# Substitutions in an antibody against ribonuclease VapC

The starting design is an antibody Fv whose heavy chain (HC) and light chain (LC) sit side by side on ribonuclease VapC from Verrucomicrobiota. The LC loops cover a largely helical patch, and the HC loops lie mainly against the C-terminal stretch. All structures and binding effects here are model predictions, so experiments could disagree.

Target: MRYVLDTHAAIWWVEDEPRLGGRARAALGKLGGEDLVISDVTLSELARFLQTKKIRVSGDLLFVLEAFAQRFQVQAVSSWIAWLAETYEWTHRDPADRHILETAEFLGLPLVTVDAAITPFAPSAGVAVVW

Starting design: VH: EVQLQESGPSLVKPSQTLSLTCSVTGDSISDYVWSWIRKFPGNKLEYMGYIDNEEYIVYHPSLKSRISITRDTSKNQYYLQLNSVTTEDTATYYCARGGLEYWGQGTSVTVSS VL: DIVLTQSPATLSVTPGDSVSLSCRASQSIYPRLHWYQQKSHESPRLLIKYAAYRLSGIPSRFSGSGSGTDFTLSINSVETEDFGMYFCQQSLSEIYTFGGGTKLEIK

Predicted complex (target, then binder):
């Protein structure tokens, strides 16, 4: 395990999307799924994007989620991660962002994100942000 | 597996500048937050500060006027510079990664005439 | 600065004894308290993170507990390799601080 990706970064990496940041693209390179981590919160967010048609795909939506998940090491929001995410002195209230950042902190890994709320806070949690 | 190794002089004269290097293998220094810690005689540990992957820097307030942490990504190294040293800066200096799970072996520095 | 006070300063024990090391913080920091072991001529080794999470590869005889400002590292049945210094460290502030240490030594 080498990188945690937030939801958009993970989607953009799977899709080889130009919006993936240049340094993120270089760092991720040709890494295999054993090196790339997502929170299981990312699967919940992707499911919502599929259900609300923010992301449009053909075929079975559960199959799409399962195929996406297979590209990564999926880290469950454990009781540890859930609790620690709520102990940050951080005004950002988005539970997904808090859980994703804590996943990176707990695993001691860099976080791939462009999120403007995470980026200035992450170094105080000992997490490097790669974009 | 990441490895960190401190290097630099073991003896520095008072009023001079202490300069240390941390050489990193196994990881890119562009992907982590990197720290300096020192251990005084008598086993007191002091966190000196960190540099992140975007060169955002935080220093311990007591050192802020005389400390500098920098990096060179092409050499996969980061550095400590401590100006105007006194005998009170005699310590073992460690480099460490992020949440302090990985430490270098430490380098002993004595400040004396 | 968040001050961490460790006690006792020294524990003298026989292998097989069970011990508890105390760390008290000057303010509430739970769960952002971590425990390190440092043997002679070695760098610190992280044992327990977030008060009670034992790292992979750390023997099960080590455990951590605590709440608010009071934290304990317990070693059940001390082994000869356990002798050395033990430090607590807080990560609530981005300027980390350490306790003064407890020396675990053979009686």
């Amino acid at each position: 395990m080498r990188y945690v990706l937030d939801t958009h970064a993970a989607i953009w990496w799977v899709e080889d999307e130009p919006r993936l940041g240049g340094r993120a693209r270089a760092a991720l390179g040709k890494l295999g799924g054993e090196d790339l981590v997502i929170s299981d919160v990312t699967l919940s967010e992707l499911a919502r994007f599929l259900q609300t048609k923010k992301i449009r795909v053909s075929g079975d939506l559960l199959f799409v989620l399962e195929a996406f998940a297979q590209r990564f090491q999926v880290q469950a929001v454990s009781s540890w991660i859930a609790w620690l995410a709520e102990t940050y002195e951080w005004t950002h209230r988005d539970p997904a962002d808090r859980h994703i950042l804590e996943t990176a902190e707990f695993l001691g890994l860099p976080l791939v994100t462009v999120d403007a709320a995470i980026t200035p806070f992450a170094p105080s949690a000992g997490v490097a942000v790669v974009w | 597996e990441v490895q960190l190794q401190e290097s630099g002089p073991s003896l520095v004269k008072p009023s001079q500048t202490l300069s240390l290097t941390c050489s990193v293998t196994g990881d890119s220094i562009s992907d982590y937050v990197w720290s300096w810690i020192r251990k005084f005689p008598g086993n007191k540990l002091e966190y000196m500060g960190y540099i992140d992957n975007e060169e955002y820097i935080v220093y311990h307030p007591s050192l802020k006027s005389r400390i500098s942490i920098t990096r060179d990504t092409s050499k996969n190294q980061y550095y400590l510079q401590l100006n105007s040293v006194t005998t009170e800066d005699t310590a073992t200096y460690y480099c460490a990664r992020g949440g302090l799970e990985y430490w270098g072996q430490g380098t002993s520095v004595t400040v004396s005439s | 600065d968040i001050v961490l006070t460790q006690s006792p300063a020294t524990l003298s024990v026989t292998p097989g004894d069970s011990v508890s090391l105390s760390c008290r913080a000057s303010q509430s920091i739970y769960p952002r308290l971590h425990w390190y072991q440092q043997k002679s001529h070695e760098s610190p080794r992280l044992l327990i993170k977030y008060a009670a999470y034992r790292l992979s590869g750390i023997p099960s005889r080590f455990s951590g507990s605590g709440s608010g400002t009071d934290f304990t590292l317990s070693i059940n049945s001390v082994e000869t390799e356990d002798f050395g210094m033990y430090f607590c460290q807080q990560s609530l502030s981005e300027i980390y601080t350490f306790g003064g240490g407890t020396k675990l030594e053979i009686k």

Numbering is sequential along each chain, and residues without HC or LC belong to the target. Each trial is compared with the parent sequence, the best design so far.

## Glutamine in place of HC Gly98

Is the binder weaker or stronger with glutamine here in CDR-H3? Neither, by prediction. Glycine only grazes Gly126, whereas glutamine rests against Gly126 and Val127 and hydrogen-bonds to the backbone of Leu109, Gly126 and Ala128. Lost contacts may offset this: HC Tyr50 and HC Asp52 leave Pro123, and HC Arg97 releases Gly108.

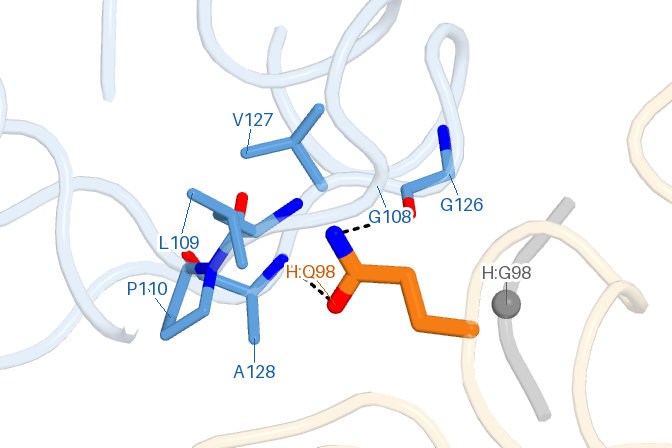
Glutamine (orange) replaces HC Gly98 (gray) near target residues Leu109, Gly126, Val127 and Ala128 (blue). Throughout, dashed lines are the polar contacts of just the one model drawn; the description keeps to bonds found in a majority of the models.

## Threonine in place of LC Tyr53

Does this substitution make the binder stickier? No, it is predicted to be far less sticky. The CDR-L2 tyrosine lies against Trp80 and Phe106, and threonine is probably too short to cover those rings. The variant cannot be placed reliably, so its contacts are unknown.

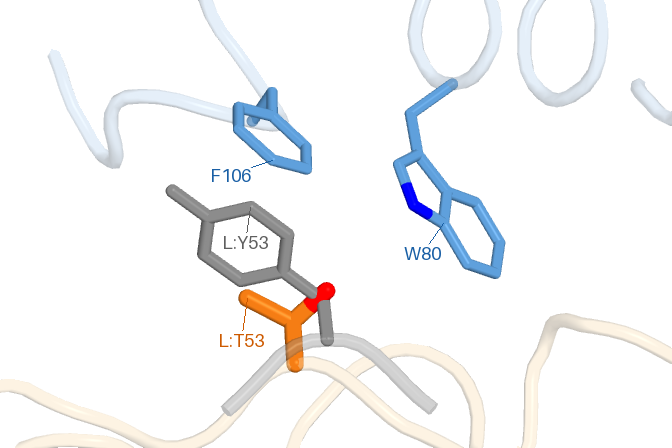
Threonine in place of LC Tyr53, with Trp80 and Phe106.

## Aspartate in place of HC Asn53

Does this variant bind less well than the parent sequence? No, about as well in the model. Both side chains, similar in shape, touch Ala128 from CDR-H2 and hydrogen-bond to the Val129 backbone. Aspartate also leans on Val129, and its charge seems tolerated.

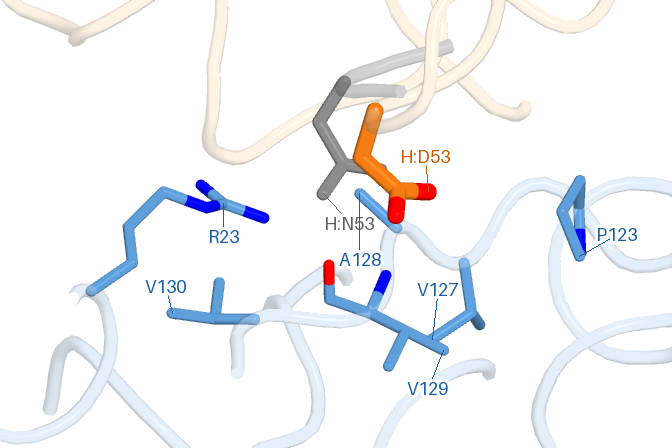
Aspartate in place of HC Asn53, with Ala128 and Val129.

## Tryptophan in place of LC Arg32

Can you tell whether tryptophan here damages the interface? Yes, predicted binding suffers greatly. The CDR-L1 arginine forms salt bridges with Glu102 and Glu105, hydrogen-bonds to Thr87 and the Leu84 backbone, and lies along Tyr88. Tryptophan merely rests on Thr87 and Tyr88, presumably leaving the acidic pair without a countercharge.

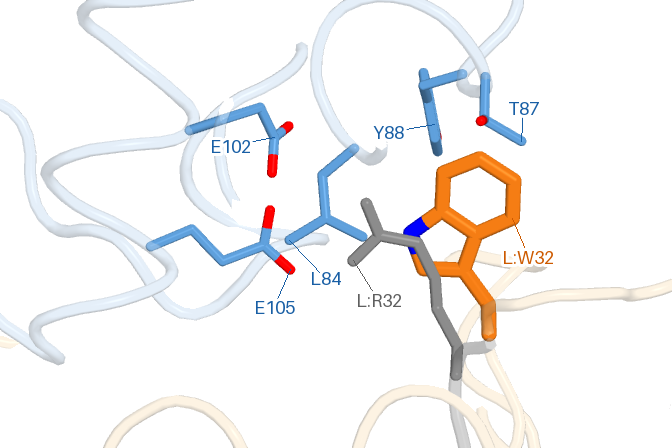
Tryptophan in place of LC Arg32, with Thr87, Tyr88, Glu102 and Glu105.

## Glutamate in place of LC Tyr30

Is the binder improved by glutamate at this CDR-L1 position? It appears not; predicted binding hardly changes. Tyrosine sits against Trp83, while glutamate only brushes Trp83 and Thr87, and HC Arg97 loses its bond to Gly108. This ring contact seems dispensable.

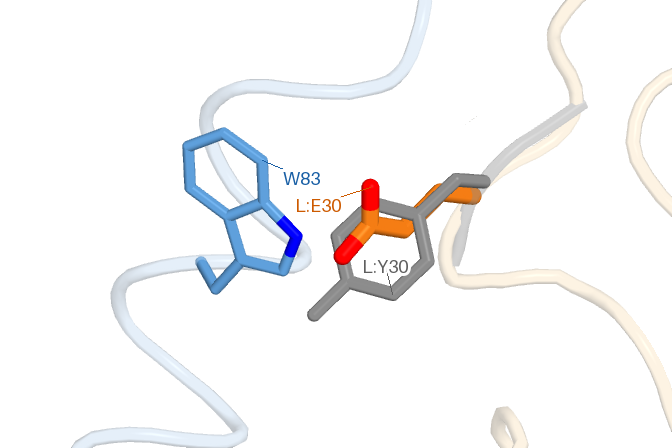
Glutamate in place of LC Tyr30, with Trp83.

## Tryptophan in place of HC Tyr50, asparagine in place of LC Tyr96

Does this pair send binding up, down or leave it flat? The prediction is flat. The larger CDR-H2 ring keeps tyrosine's contact with Pro123 and adds Ser124, which LC Glu94 leaves. In CDR-L3, asparagine gives up a faint touch on Gly126. The individual effects cannot be separated.

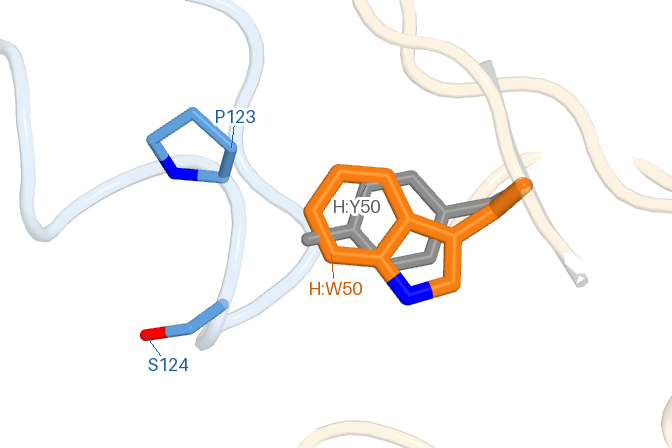
Tryptophan in place of HC Tyr50, with Pro123 and Ser124.

## Glutamine in place of LC Arg32

Is the binder weaker or stronger with glutamine here? Weaker, the model predicts. Glutamine touches and hydrogen-bonds to Tyr88, but arginine's salt bridges and its bonds to Leu84 and Thr87 vanish. HC Ser30 and HC Arg97 also lose hydrogen bonds. Polarity alone apparently cannot replace a long, positive side chain.

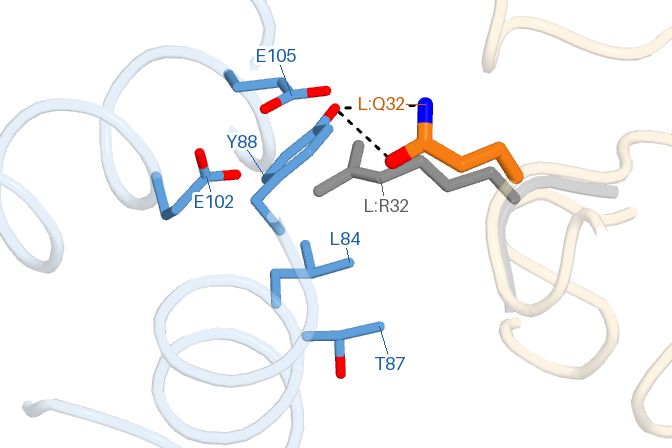
Glutamine in place of LC Arg32, with Tyr88, Glu102 and Glu105.

## Tyrosine in place of LC Arg32

Does tyrosine here make the binder stickier? No, it is expected to be less sticky. The ring nestles against Leu84 and Tyr88 but makes none of arginine's polar bonds. Like tryptophan and glutamine, it is neutral, which points to the lost salt bridges as a shared cause.

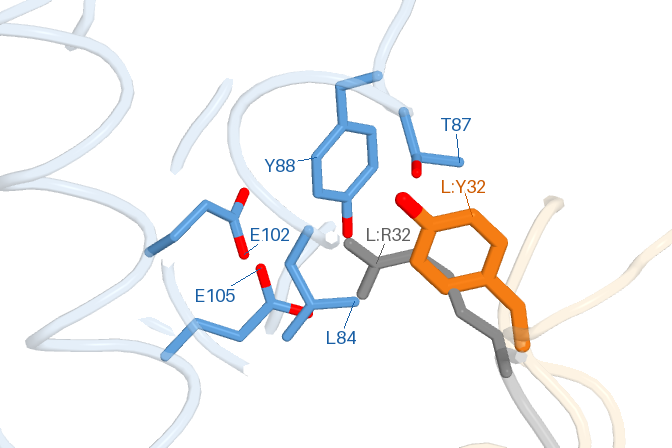
Tyrosine in place of LC Arg32, with Leu84, Tyr88, Glu102 and Glu105.

## Serine in place of LC Glu94

Does this variant bind less well than the parent sequence? No, it is predicted to bind better, and it becomes the new parent sequence. Both residues touch Ser124 from CDR-L3, so the visible changes lie elsewhere. HC Tyr56 gains Thr119 and Pro120, and HC Asp52 reaches Ala128, while HC Asn53 leaves Ala128 and Val129. Removing a charge with no salt-bridge partner on the target may let the antibody settle more favorably.

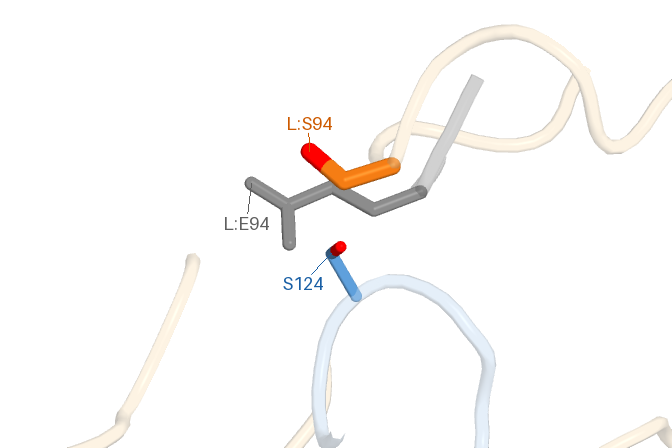
Serine in place of LC Glu94, with Ser124.

## Glutamine in place of HC Gly98, alongside LC Ser94

Can you tell whether glutamine damages the interface in this background? Yes, predicted binding suffers. Where glycine skims Gly126, glutamine presses on it without its earlier backbone bonds. HC Asn53 regains its contacts, but HC Val33 loses Pro123, Gly126 and Val127. The added bulk may displace that valine, so a substitution that is neutral in one parent sequence can be costly in another.

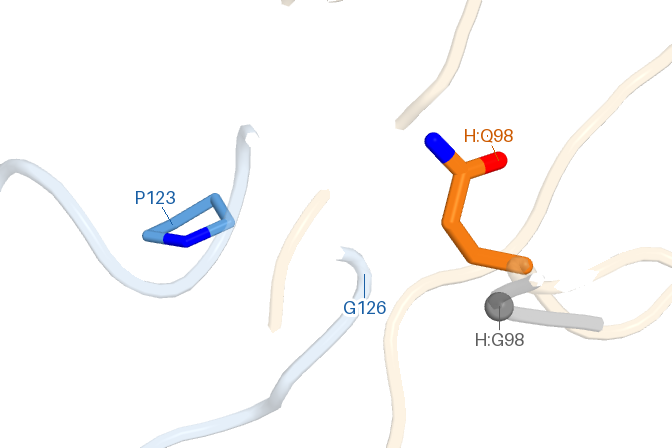
Glutamine in place of HC Gly98, with Pro123 and Gly126.

## Tryptophan in place of HC Tyr56, asparagine in place of LC Tyr50

Up, down or flat: what does this pair do to binding? Sharply down, as computed. HC Tyr56 covers Thr119, Pro120 and Pro123, but tryptophan finds no lasting contact. LC Tyr50 meets Trp80, Leu84 and Phe106 and hydrogen-bonds to Glu105, whereas asparagine keeps only Leu84. LC Lys49 trades Phe106 for a salt bridge with Glu105. Either lost tyrosine, or both, could be responsible.

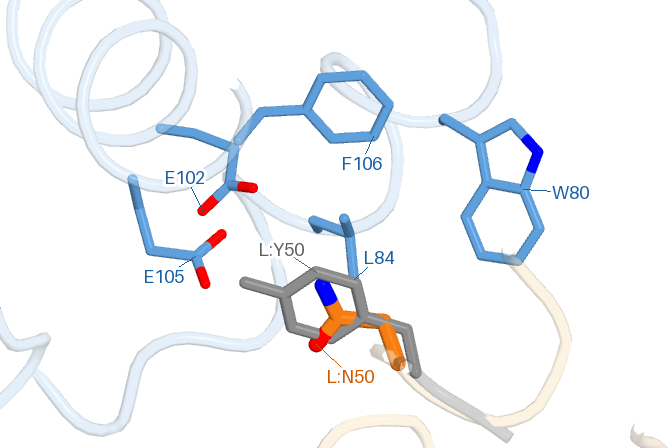
Asparagine in place of LC Tyr50, with Trp80, Leu84, Glu105 and Phe106.

## Leucine in place of LC Tyr50, arginine in place of LC Tyr53

Is the binder improved by these CDR-L2 substitutions? It appears not; predicted binding worsens greatly. Both rings facing Trp80 and Phe106 are removed, along with the hydroxyl that bonds to Glu105. No trustworthy pose emerges and neither substitution is isolated, but the result fits a preference for aromatic residues here.

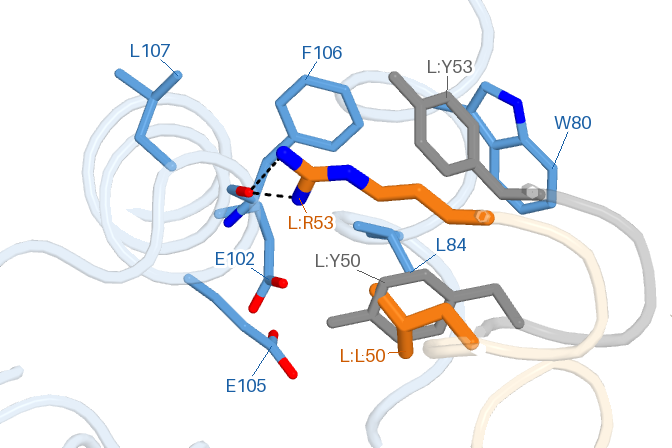
Leucine and arginine in place of LC Tyr50 and LC Tyr53, with Trp80, Glu105 and Phe106.

## Alanine in place of HC Asp52, lysine in place of LC Ser93

Is the binder weaker or stronger with this pair? Stronger in the model, and both substitutions join the parent sequence. Alanine keeps aspartate's contact with Pro123, drops Ala128, and removes a charge from a nonpolar spot. In CDR-L3, serine has no stable partner, while lysine forms a salt bridge with Glu89. LC Tyr50 also closes on Glu105, and LC Lys49 leaves Phe106. Either substitution could supply the gain.

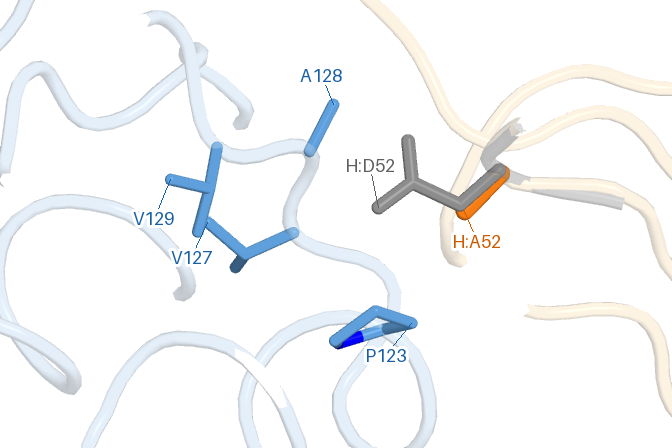
Alanine in place of HC Asp52, with Pro123 and Ala128.

## Proline in place of LC Tyr96

Does proline here make the binder stickier? No, it is predicted to be about equally sticky. Tyrosine only skims Ser124, Ala125 and Gly126, so proline's lack of steady contact probably costs little. LC Tyr50 also sits less snugly against Glu105. The parent sequence stays.

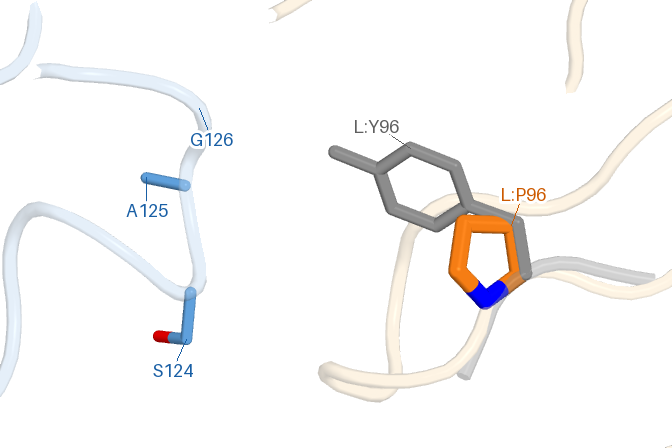
Proline in place of LC Tyr96, with Ser124, Ala125 and Gly126.

## What VapC wants from a binder

The best design carries HC Ala52, LC Lys93 and LC Ser94. It is predicted to bind far better than the starting design, with a confidently modelled interface.

Final design: VH: EVQLQESGPSLVKPSQTLSLTCSVTGDSISDYVWSWIRKFPGNKLEYMGYIANEEYIVYHPSLKSRISITRDTSKNQYYLQLNSVTTEDTATYYCARGGLEYWGQGTSVTVSS VL: DIVLTQSPATLSVTPGDSVSLSCRASQSIYPRLHWYQQKSHESPRLLIKYAAYRLSGIPSRFSGSGSGTDFTLSINSVETEDFGMYFCQQSLKSIYTFGGGTKLEIK

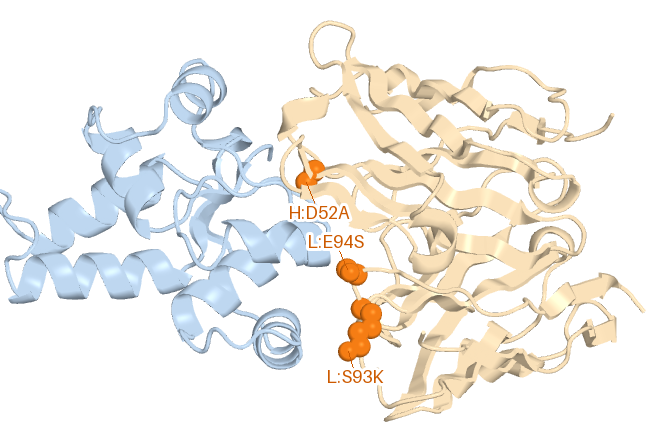
The final complex, with the target pale blue, the binder pale orange and the changed side chains as orange spheres.

The predictions favor arginine at LC 32, pairing with Glu102 and Glu105, and aromatic rings over Trp80 and Phe106. The evidence is direct for LC Tyr53 and comes only from paired substitutions for LC Tyr50. They also favor small, neutral serine over glutamate at LC 94 and, as a pair, lysine at LC 93 facing Glu89 with alanine at HC 52 facing Pro123.

HC Val33 and HC Tyr56 provide nonpolar contact around Pro123, and HC Asp31 pairs with Arg23, though none is varied alone. LC 30, LC 96, HC 50 and HC 53 tolerate the substitutions tried. The predictions argue against neutral residues at LC 32, stripping the rings from CDR-L2, and glutamine's bulk at HC 98 once LC Ser94 is present.